User: The target is bacterial alkylmercury lyase: MIEFQYFNDCPNASTTLNNLKTLIKKNVININEVKIVEIESPEDAAKLNFQGSPTILINGIDIYTGEIPDNTNFSCRYYLFDGKRTGIMSEEYIKLKYEEYKIKQK
The starting nanobody, numbered sequentially along its chain, is: QVQLQESGGGLVQAGGSLRLTCALSERTFSLYDMGWFRQPPGKEREFVASLNWSGSTAHYTDSVKGRFTISRDNAENTLYLQMNSLKTEDTAVYYCAASLASSSPYSLEGYYWGQGTQVTVSS

The two are predicted to dock like this:
Amino acid sequence: MIEFQYFNDCPNASTTLNNLKTLIKKNVININEVKIVEIESPEDAAKLNFQGSPTILINGIDIYTGEIPDNTNFSCRYYLFDGKRTGIMSEEYIKLKYEEYKIKQK
Amino acid sequence: QVQLQESGGGLVQAGGSLRLTCALSERTFSLYDMGWFRQPPGKEREFVASLNWSGSTAHYTDSVKGRFTISRDNAENTLYLQMNSLKTEDTAVYYCAASLASSSPYSLEGYYWGQGTQVTVSS
Repeated sequence: MIEFQYFNDCPNASTTLNNLKTLIKKNVININEVKIVEIESPEDAAKLNFQGSPTILINGIDIYTGEIPDNTNFSCRYYLFDGKRTGIMSEEYIKLKYEEYKIKQK
Repeated sequence: QVQLQESGGGLVQAGGSLRLTCALSERTFSLYDMGWFRQPPGKEREFVASLNWSGSTAHYTDSVKGRFTISRDNAENTLYLQMNSLKTEDTAVYYCAASLASSSPYSLEGYYWGQGTQVTVSS
């Protein structure tokens, strides 16, 4: 189960979601595995241990950290890839983690 | 398979209002960028309005701005078009459309389509 968590005022959410949608169009990811969660308040963020917008969890595991979230960050999230700071997770990174965590689930 | 069902069309006098509804038979509704298109009698299908997956960004063709409002309810898997101040030139079959990967809000590429609902505006 893939969970896409976002906060509506963060512009990178749409770009990362489009990368996820590309994997659906390529039949790499089944659309029925995907759940969209809007974080509307700090209370929702705390309840879900939200890590910032956007966040992708696969089977409850944050695909950037490789860990189950246990703290809260109600802000626009940035990632470090190849020494560059970005708010976007690439199609290739999402695919890599999906395949990694799909195998571990089985 | 994505299935779209429009409703709410009918006959209305100029100046009147209608609310169109589009139900998506898909629990993943919140993934889709959505739109309304229309086909006037004897003309090609044309863009009316679009709304992105989160409902945060809407686009309208110039002829309907200020009169039509697109909205969505992701909990009910439903798209709406509120049409106010209707004119005879709004007479058309109205189509709901859904796309997972939209390169343009005005493009038909990759859209799934409903069967359409007739809107007739009489003078």

Expert: Every structure and binding outcome here is computed, and none comes from experimental measurement.

User: What happens with p.Ala101Leu, in the nanobody's CDR3?

Expert: The modelled interaction gets stronger, and this becomes the reference. Alanine only grazes target Lys25, whereas leucine lies against Asn18, Lys21, Thr22 and Lys25 along a target helix, probably covering the nonpolar stems of the lysines. Binder Leu31 and Leu100 also gain contacts, although the salt bridge from binder Asp33 to target Lys21 drops out.

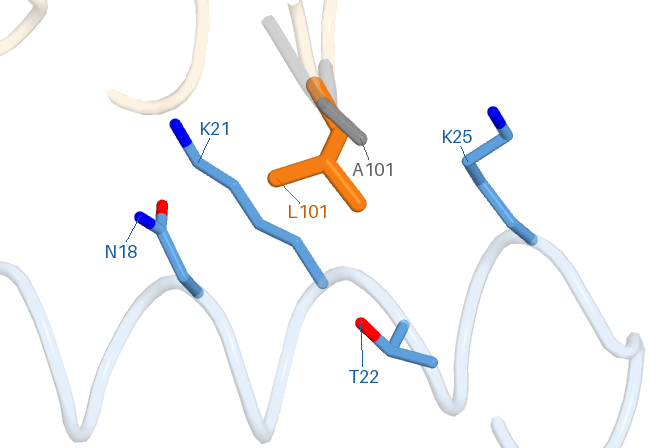
p.Ala101Leu beside Asn18, Lys21, Thr22 and Lys25, with the old side chain gray, the new one orange and target residues blue. The close-ups each come from a single predicted structure, whose polar contacts are dashed; the text goes by what most predictions agree on, which may be fewer bonds.

User: And p.Asn52Asp, in CDR2?

Expert: It is far inferior by the score, and no reliable complex is predicted. Binder Asn52 has no consistent contact with the target, so lost contacts cannot explain this. A charge may be poorly tolerated beside binder Trp53, which sits in the interface.

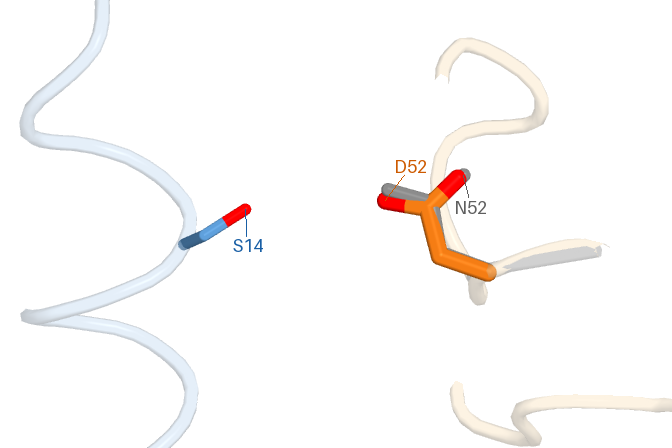
p.Asn52Asp overlaid on the reference pose, with target Ser14.

User: What does p.Ser30His do in CDR1?

Expert: This variant is superior by the score and takes over as the reference. Serine touches only target Ile36. Histidine keeps that contact and reaches Tyr6 on a target strand, resting against it and forming a hydrogen bond. A ring with polar nitrogens seems well matched to tyrosine. Binder Trp53 also picks up target Phe4.

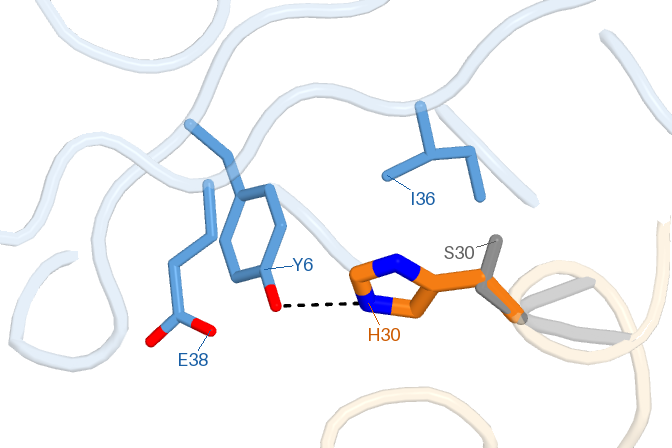
p.Ser30His with target Tyr6, Ile36 and Glu38.

User: How about p.Asp33Pro, p.Asn52Asp and p.Ser54Tyr together?

Expert: The modelled interaction gets much weaker, with no dependable placement of the nanobody. In the current reference, binder Asp33 does form its salt bridge with target Lys21, Asn52 skims target Ser14, and Ser54 touches target Tyr6 and hydrogen-bonds to Asn8. Since p.Asn52Asp was already damaging alone, this says little about the other edits.

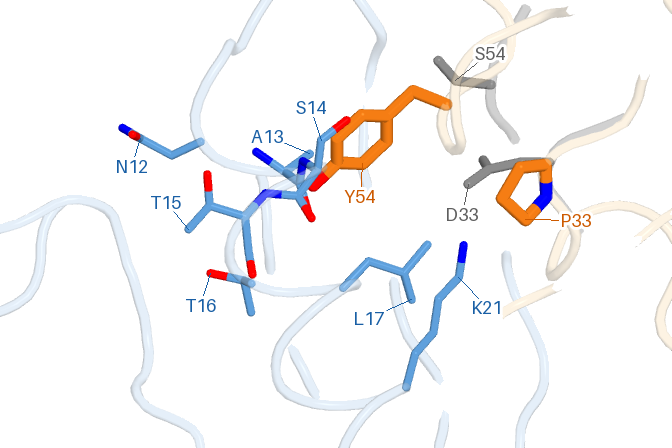
p.Ser54Tyr and p.Asp33Pro overlaid on the reference pose, with target residues including Ser14, Leu17 and Lys21.

User: What about combining p.Tyr32Gly, p.Leu100Ile and p.Leu101Val?

Expert: By the score, the combination is far inferior. The nanobody adopts another pose, in which none of these positions holds a lasting contact. Before, binder Tyr32 rested on target Ile31, while the leucines covered the target helix from Asn18 to Lys25. Removing a ring and introducing beta-branched side chains may spoil that fit, but no single edit can be blamed.

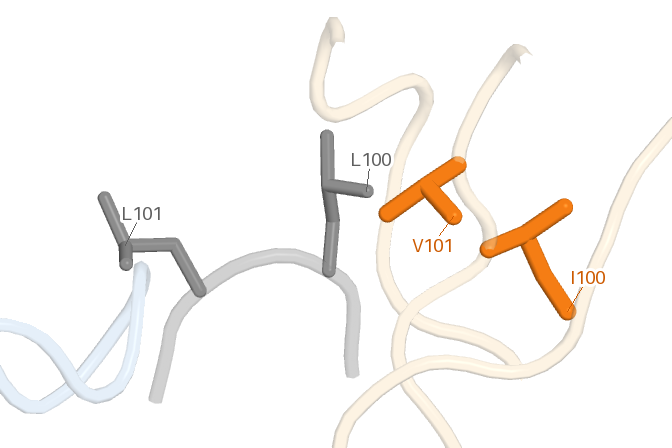
p.Leu101Val and p.Leu100Ile, with the old binder overlaid on the new pose and no target residue near enough to draw.

User: And p.Tyr32Leu with p.Trp53Tyr and p.Leu100Phe?

Expert: The modelled interaction weakens greatly, and the prediction cannot settle on a complex. In the reference, binder Trp53 spans target Phe4, Tyr6, Ala13, Ser14, Leu17 and Ile36, Tyr32 meets target Ile31, and Leu100 meets target Lys21 and Ile24. The replacements are all fairly hydrophobic, so shape probably matters, though their effects cannot be separated here.

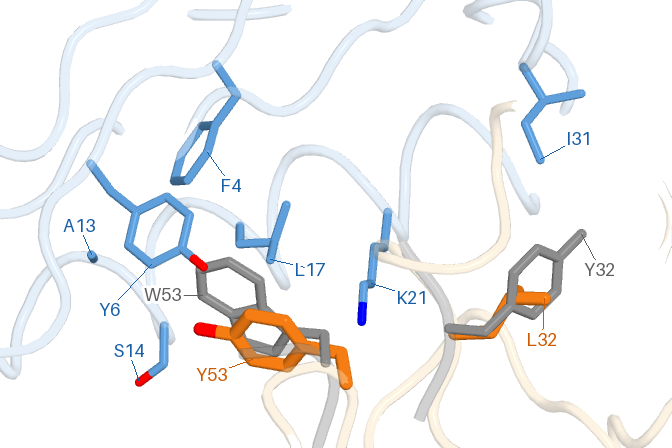
p.Trp53Tyr and p.Tyr32Leu with target residues including Tyr6, Leu17 and Ile31.

User: What comes of p.Ser56Thr, in CDR2?

Expert: It is about level by the score, so the reference stays. Serine only brushes Asn8 in a target loop, and threonine, with its extra methyl, sits against it. Binder Ser54 meanwhile loses its hydrogen bond to that residue, so the changes may cancel.

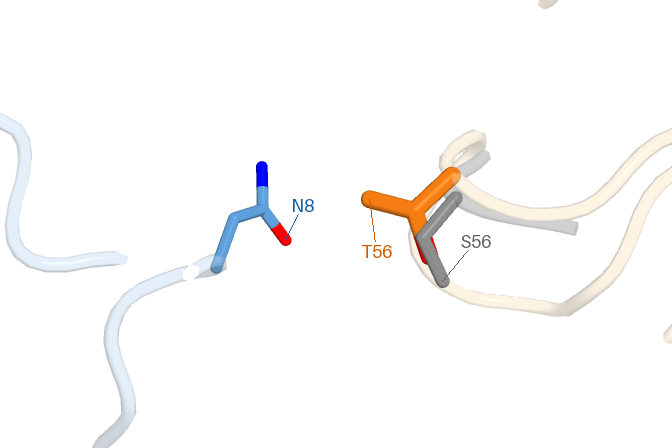
p.Ser56Thr beside target Asn8.

User: How does p.Asp33Asn fare in CDR1?

Expert: The modelled interaction becomes much weaker. Asparagine is about the same size but uncharged, and the salt bridge to target Lys21 fades to a faint touch. Binder Arg27 also loses its hydrogen bond to the target Asn32 backbone, and binder Trp53 and Leu101 lose contact with target Phe4 and Asn18, respectively. The negative charge seems to help seat the nanobody.

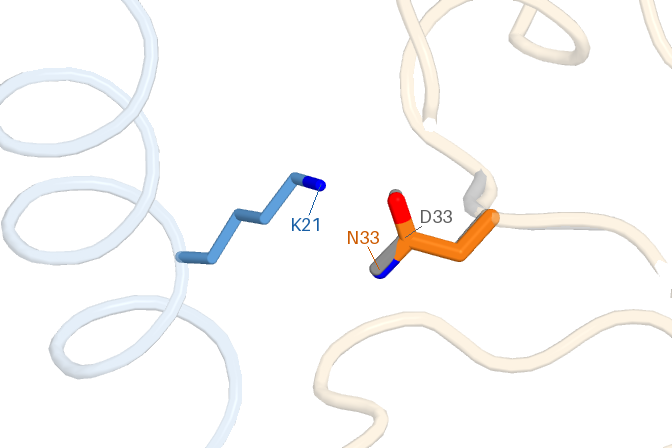
p.Asp33Asn beside target Lys21.

User: What about p.Ser56Asn?

Expert: The modelled interaction is essentially unchanged, and the reference stands. The amide hydrogen-bonds to target Asn8, which serine hardly reaches. At the edge of the interface, such a bond may do little more than replace one with water.

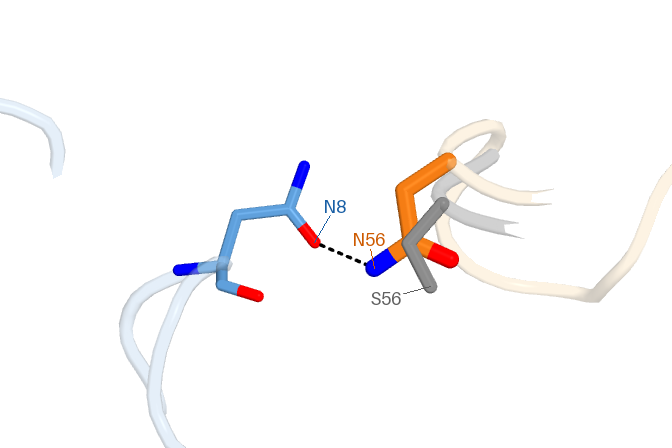
p.Ser56Asn beside target Asn8.

User: And p.Leu31Glu, in CDR1?

Expert: That variant is far inferior by the score and yields no trustworthy pose. Binder Leu31 nestles among target Ile31, Val34 and Ile36, while its backbone hydrogen-bonds to target Lys21. Burying a carboxylate in this hydrophobic patch is probably costly, even with a lysine nearby.

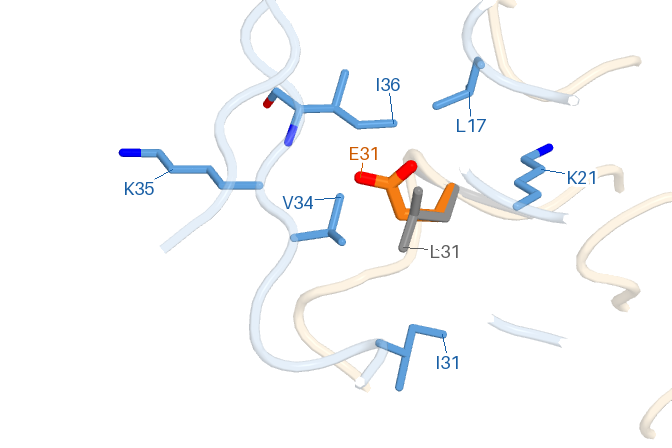
p.Leu31Glu overlaid on the reference pose, with target residues including Lys21, Ile31, Val34 and Ile36.

User: What if p.Ser56Thr comes with p.Glu109Asp and p.Tyr111Glu in CDR3?

Expert: The modelled interaction gets stronger, and all three edits enter the reference. Binder Thr56 again meets target Asn8 as Ser54 loses its bond there. Position 109 makes no regular contact before or after, and position 111 gives up a slight touch on target Lys25. The contacts do not explain the gain. Threonine alone was neutral, which suggests a role for the CDR3 edits or the combination.

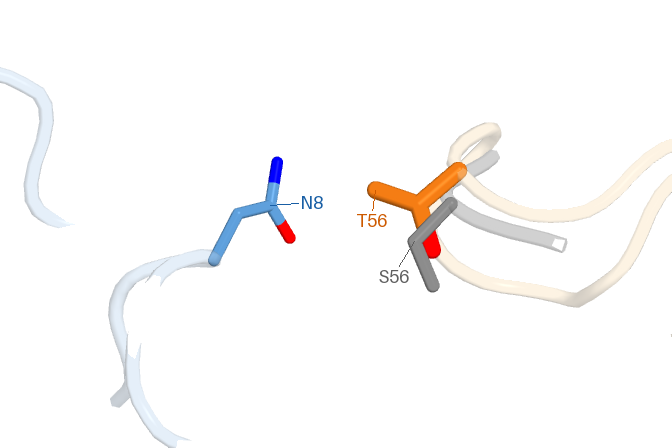
p.Ser56Thr, from the combined variant, with target Asn8.

User: What does p.Tyr32Val do?

Expert: It leaves the modelled interaction far weaker. Tyrosine rests against target Ile31, and the shorter valine finds no stable contact. Binder His30 also loses target Tyr6, and binder Trp53 loses target Ala13, so the ring may support the surrounding loops too.

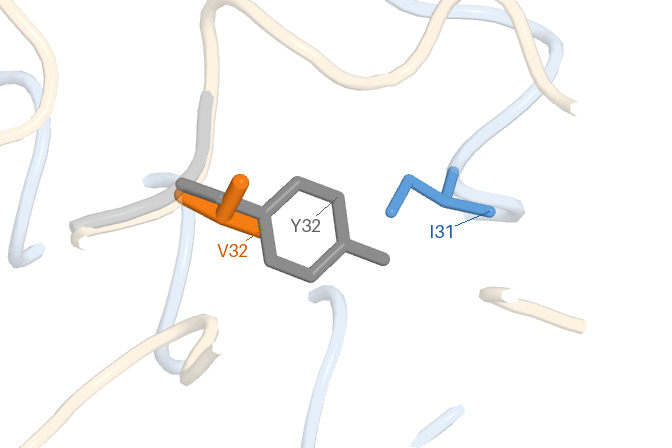
p.Tyr32Val near target Ile31.

User: And p.Ser54Asp, in CDR2?

Expert: This one is inferior by the score. Both serine and aspartate touch target Tyr6, so the contacts offer no explanation. One possibility is that the carboxylate sheds water beside the ring without gaining a positive partner.

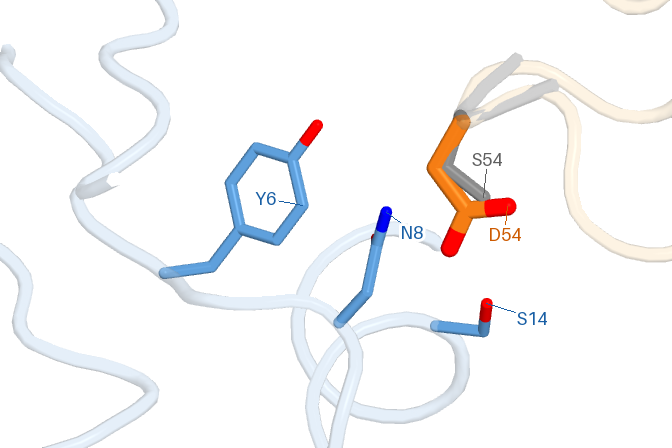
p.Ser54Asp with target Tyr6, Asn8 and Ser14.

User: How does p.Leu101Phe compare?

Expert: The modelled interaction gets weaker. Phenylalanine keeps target Lys21 and Lys25 but loses leucine's contacts with Asn18 and Thr22. The flat ring apparently follows this helix surface less closely, despite being larger.

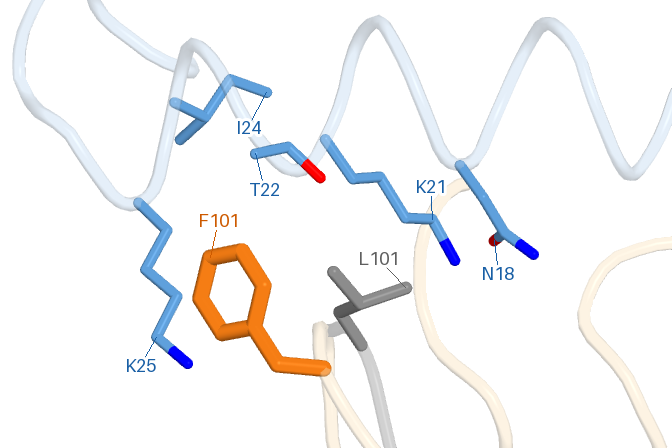
p.Leu101Phe with target Asn18, Lys21, Thr22, Ile24 and Lys25.

User: What about p.Asp33Phe?

Expert: By the score it is far inferior. Aspartate only grazes target Lys21 in this reference, and phenylalanine merely skims Asn18 and Lys21. Binder Leu100 gains target Lys25, but binder Trp53 loses target Ala13 and binder Leu101 loses target Thr22. As with asparagine, removing the charge near Lys21 may be the cost, even though the salt bridge comes and goes between models.

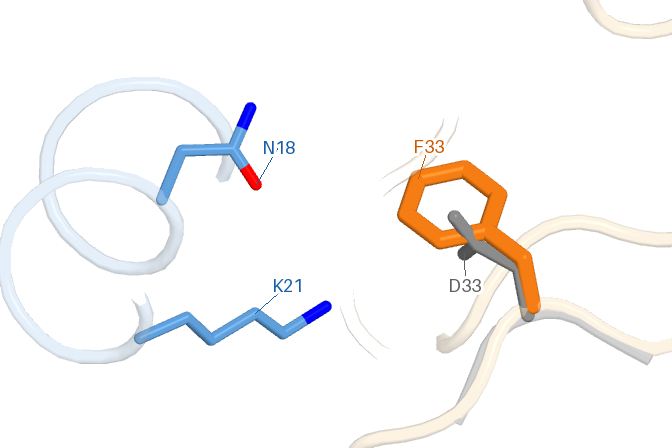
p.Asp33Phe with target Asn18 and Lys21.

User: What happens with p.Leu100Asn, in CDR3?

Expert: The modelled interaction is much weaker, and no credible arrangement emerges. Leucine lies against target Lys21, Ile24 and Ile31, with a backbone hydrogen bond to Lys21. Asparagine could in principle keep that bond, so the likelier problem is a polar amide facing isoleucines.

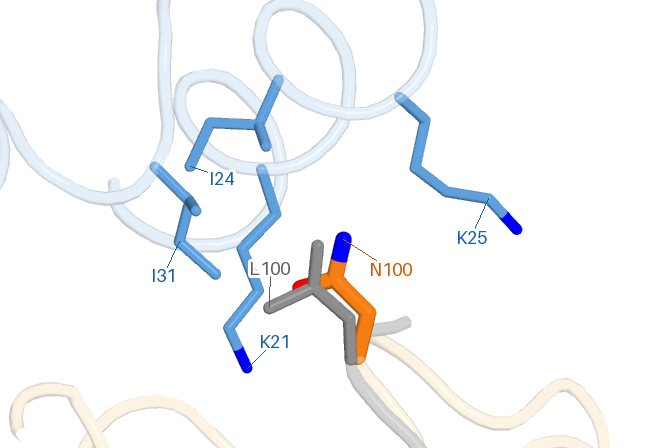
p.Leu100Asn overlaid on the reference pose, with target Lys21, Ile24, Lys25 and Ile31.

User: And p.Trp53Tyr on its own?

Expert: Alone, it is far inferior by the score. Tyrosine retains target Tyr6, Leu17 and Ile36 but loses tryptophan's contacts with Ala13 and Ser14, including the hydrogen bond to Ser14. Binder His30 trades target Tyr6 for a bond to the Ile36 backbone, and binder Leu31 no longer presses against target Lys21. A single ring seems too small to bridge helix and strands fully.

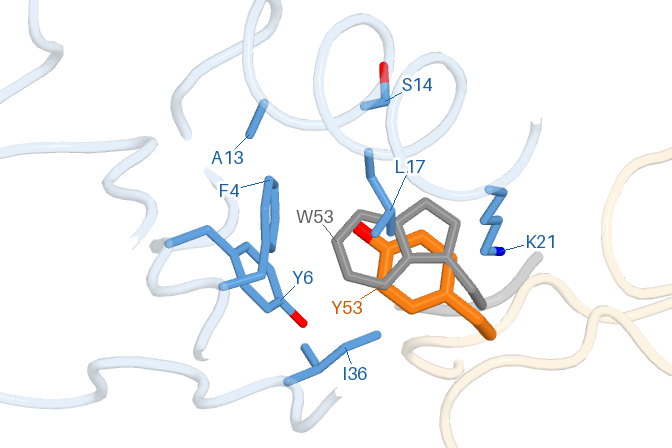
p.Trp53Tyr with target residues including Tyr6, Ala13, Ser14, Leu17 and Ile36.

User: What does p.Leu101Asp give?

Expert: It gives a weaker modelled interaction. Aspartate forms a salt bridge with target Lys25 but gives up leucine's broad contact with the helix. Binder Arg27 gains a bond to the target Val34 backbone, while binder Leu31 and Leu100 lose side-chain contact with target Lys21 and Ile24, respectively. An exposed ion pair seems a poor exchange for close packing.

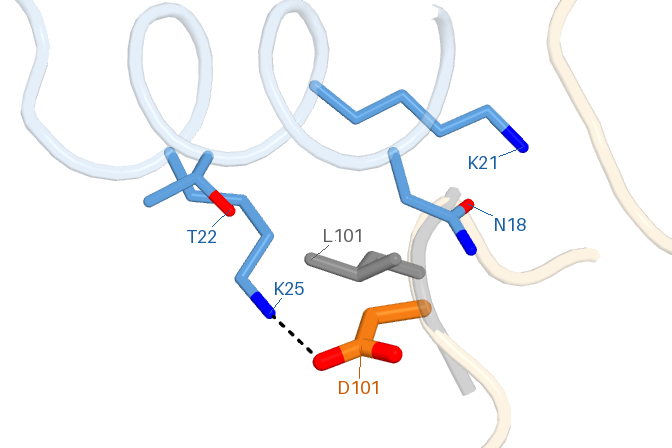
p.Leu101Asp with target Asn18, Lys21, Thr22 and Lys25.

User: And p.Trp53Phe?

Expert: The modelled interaction gets far weaker. Like tyrosine, phenylalanine keeps target Tyr6, Leu17 and Ile36 while losing Ala13 and Ser14, and binder His30 again lets go of target Tyr6. Both smaller rings fall short, with or without a hydroxyl, which points to the indole's size and its hydrogen-bonding NH.

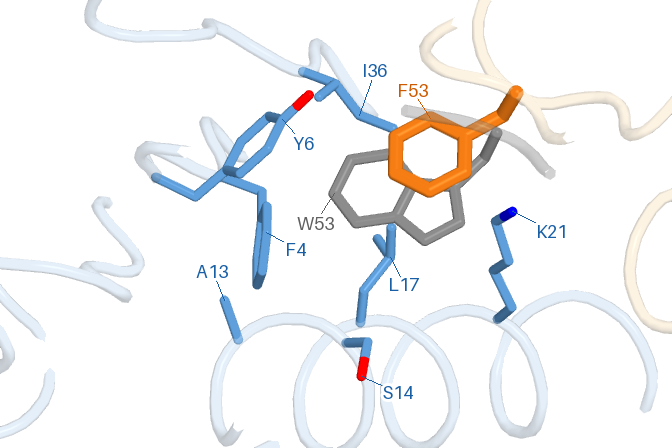
p.Trp53Phe with target residues including Tyr6, Ala13, Ser14, Leu17 and Ile36.

User: Which design is best overall?

Expert: The reference carrying p.Ser30His, p.Ser56Thr, p.Ala101Leu, p.Glu109Asp and p.Tyr111Glu is far superior to the start by the score, and its interface is predicted with confidence. Its sequence is: QVQLQESGGGLVQAGGSLRLTCALSERTFHLYDMGWFRQPPGKEREFVASLNWSGTTAHYTDSVKGRFTISRDNAENTLYLQMNSLKTEDTAVYYCAASLLSSSPYSLDGEYWGQGTQVTVSS

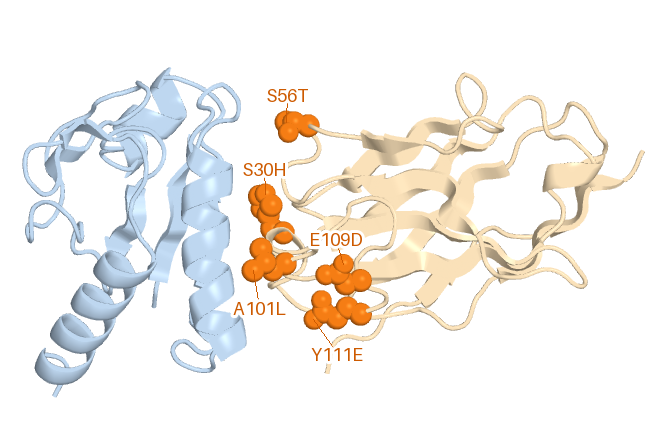
The final complex, with the target pale blue, the binder pale orange and side chains that differ from the start as orange spheres.

User: What does this target want from a binder?

Expert: The predictions favor closely fitted hydrophobic side chains with a few well-placed polar groups. Binder Trp53 bridges target Tyr6, Leu17 and Ile36 and hydrogen-bonds to Ser14, while binder His30 adds a ring and a hydrogen bond at target Tyr6. Binder Leu31, Tyr32 and Leu100 cover the hydrophobic patch around target Ile31, and Leu101 follows the target helix from Asn18 to Lys25. Target Lys21 is a hub, bonded to the backbones of binder Leu31 and Leu100, with an acidic binder residue preferred nearby at 33. Binder position 56 accepts serine, threonine or asparagine.

In the binder, the predictions disfavor smaller rings at 53, valine at 32, polar replacements at 31 or 100, loss of the charge at 33, aspartate at 52 or 54, and phenylalanine or aspartate at 101.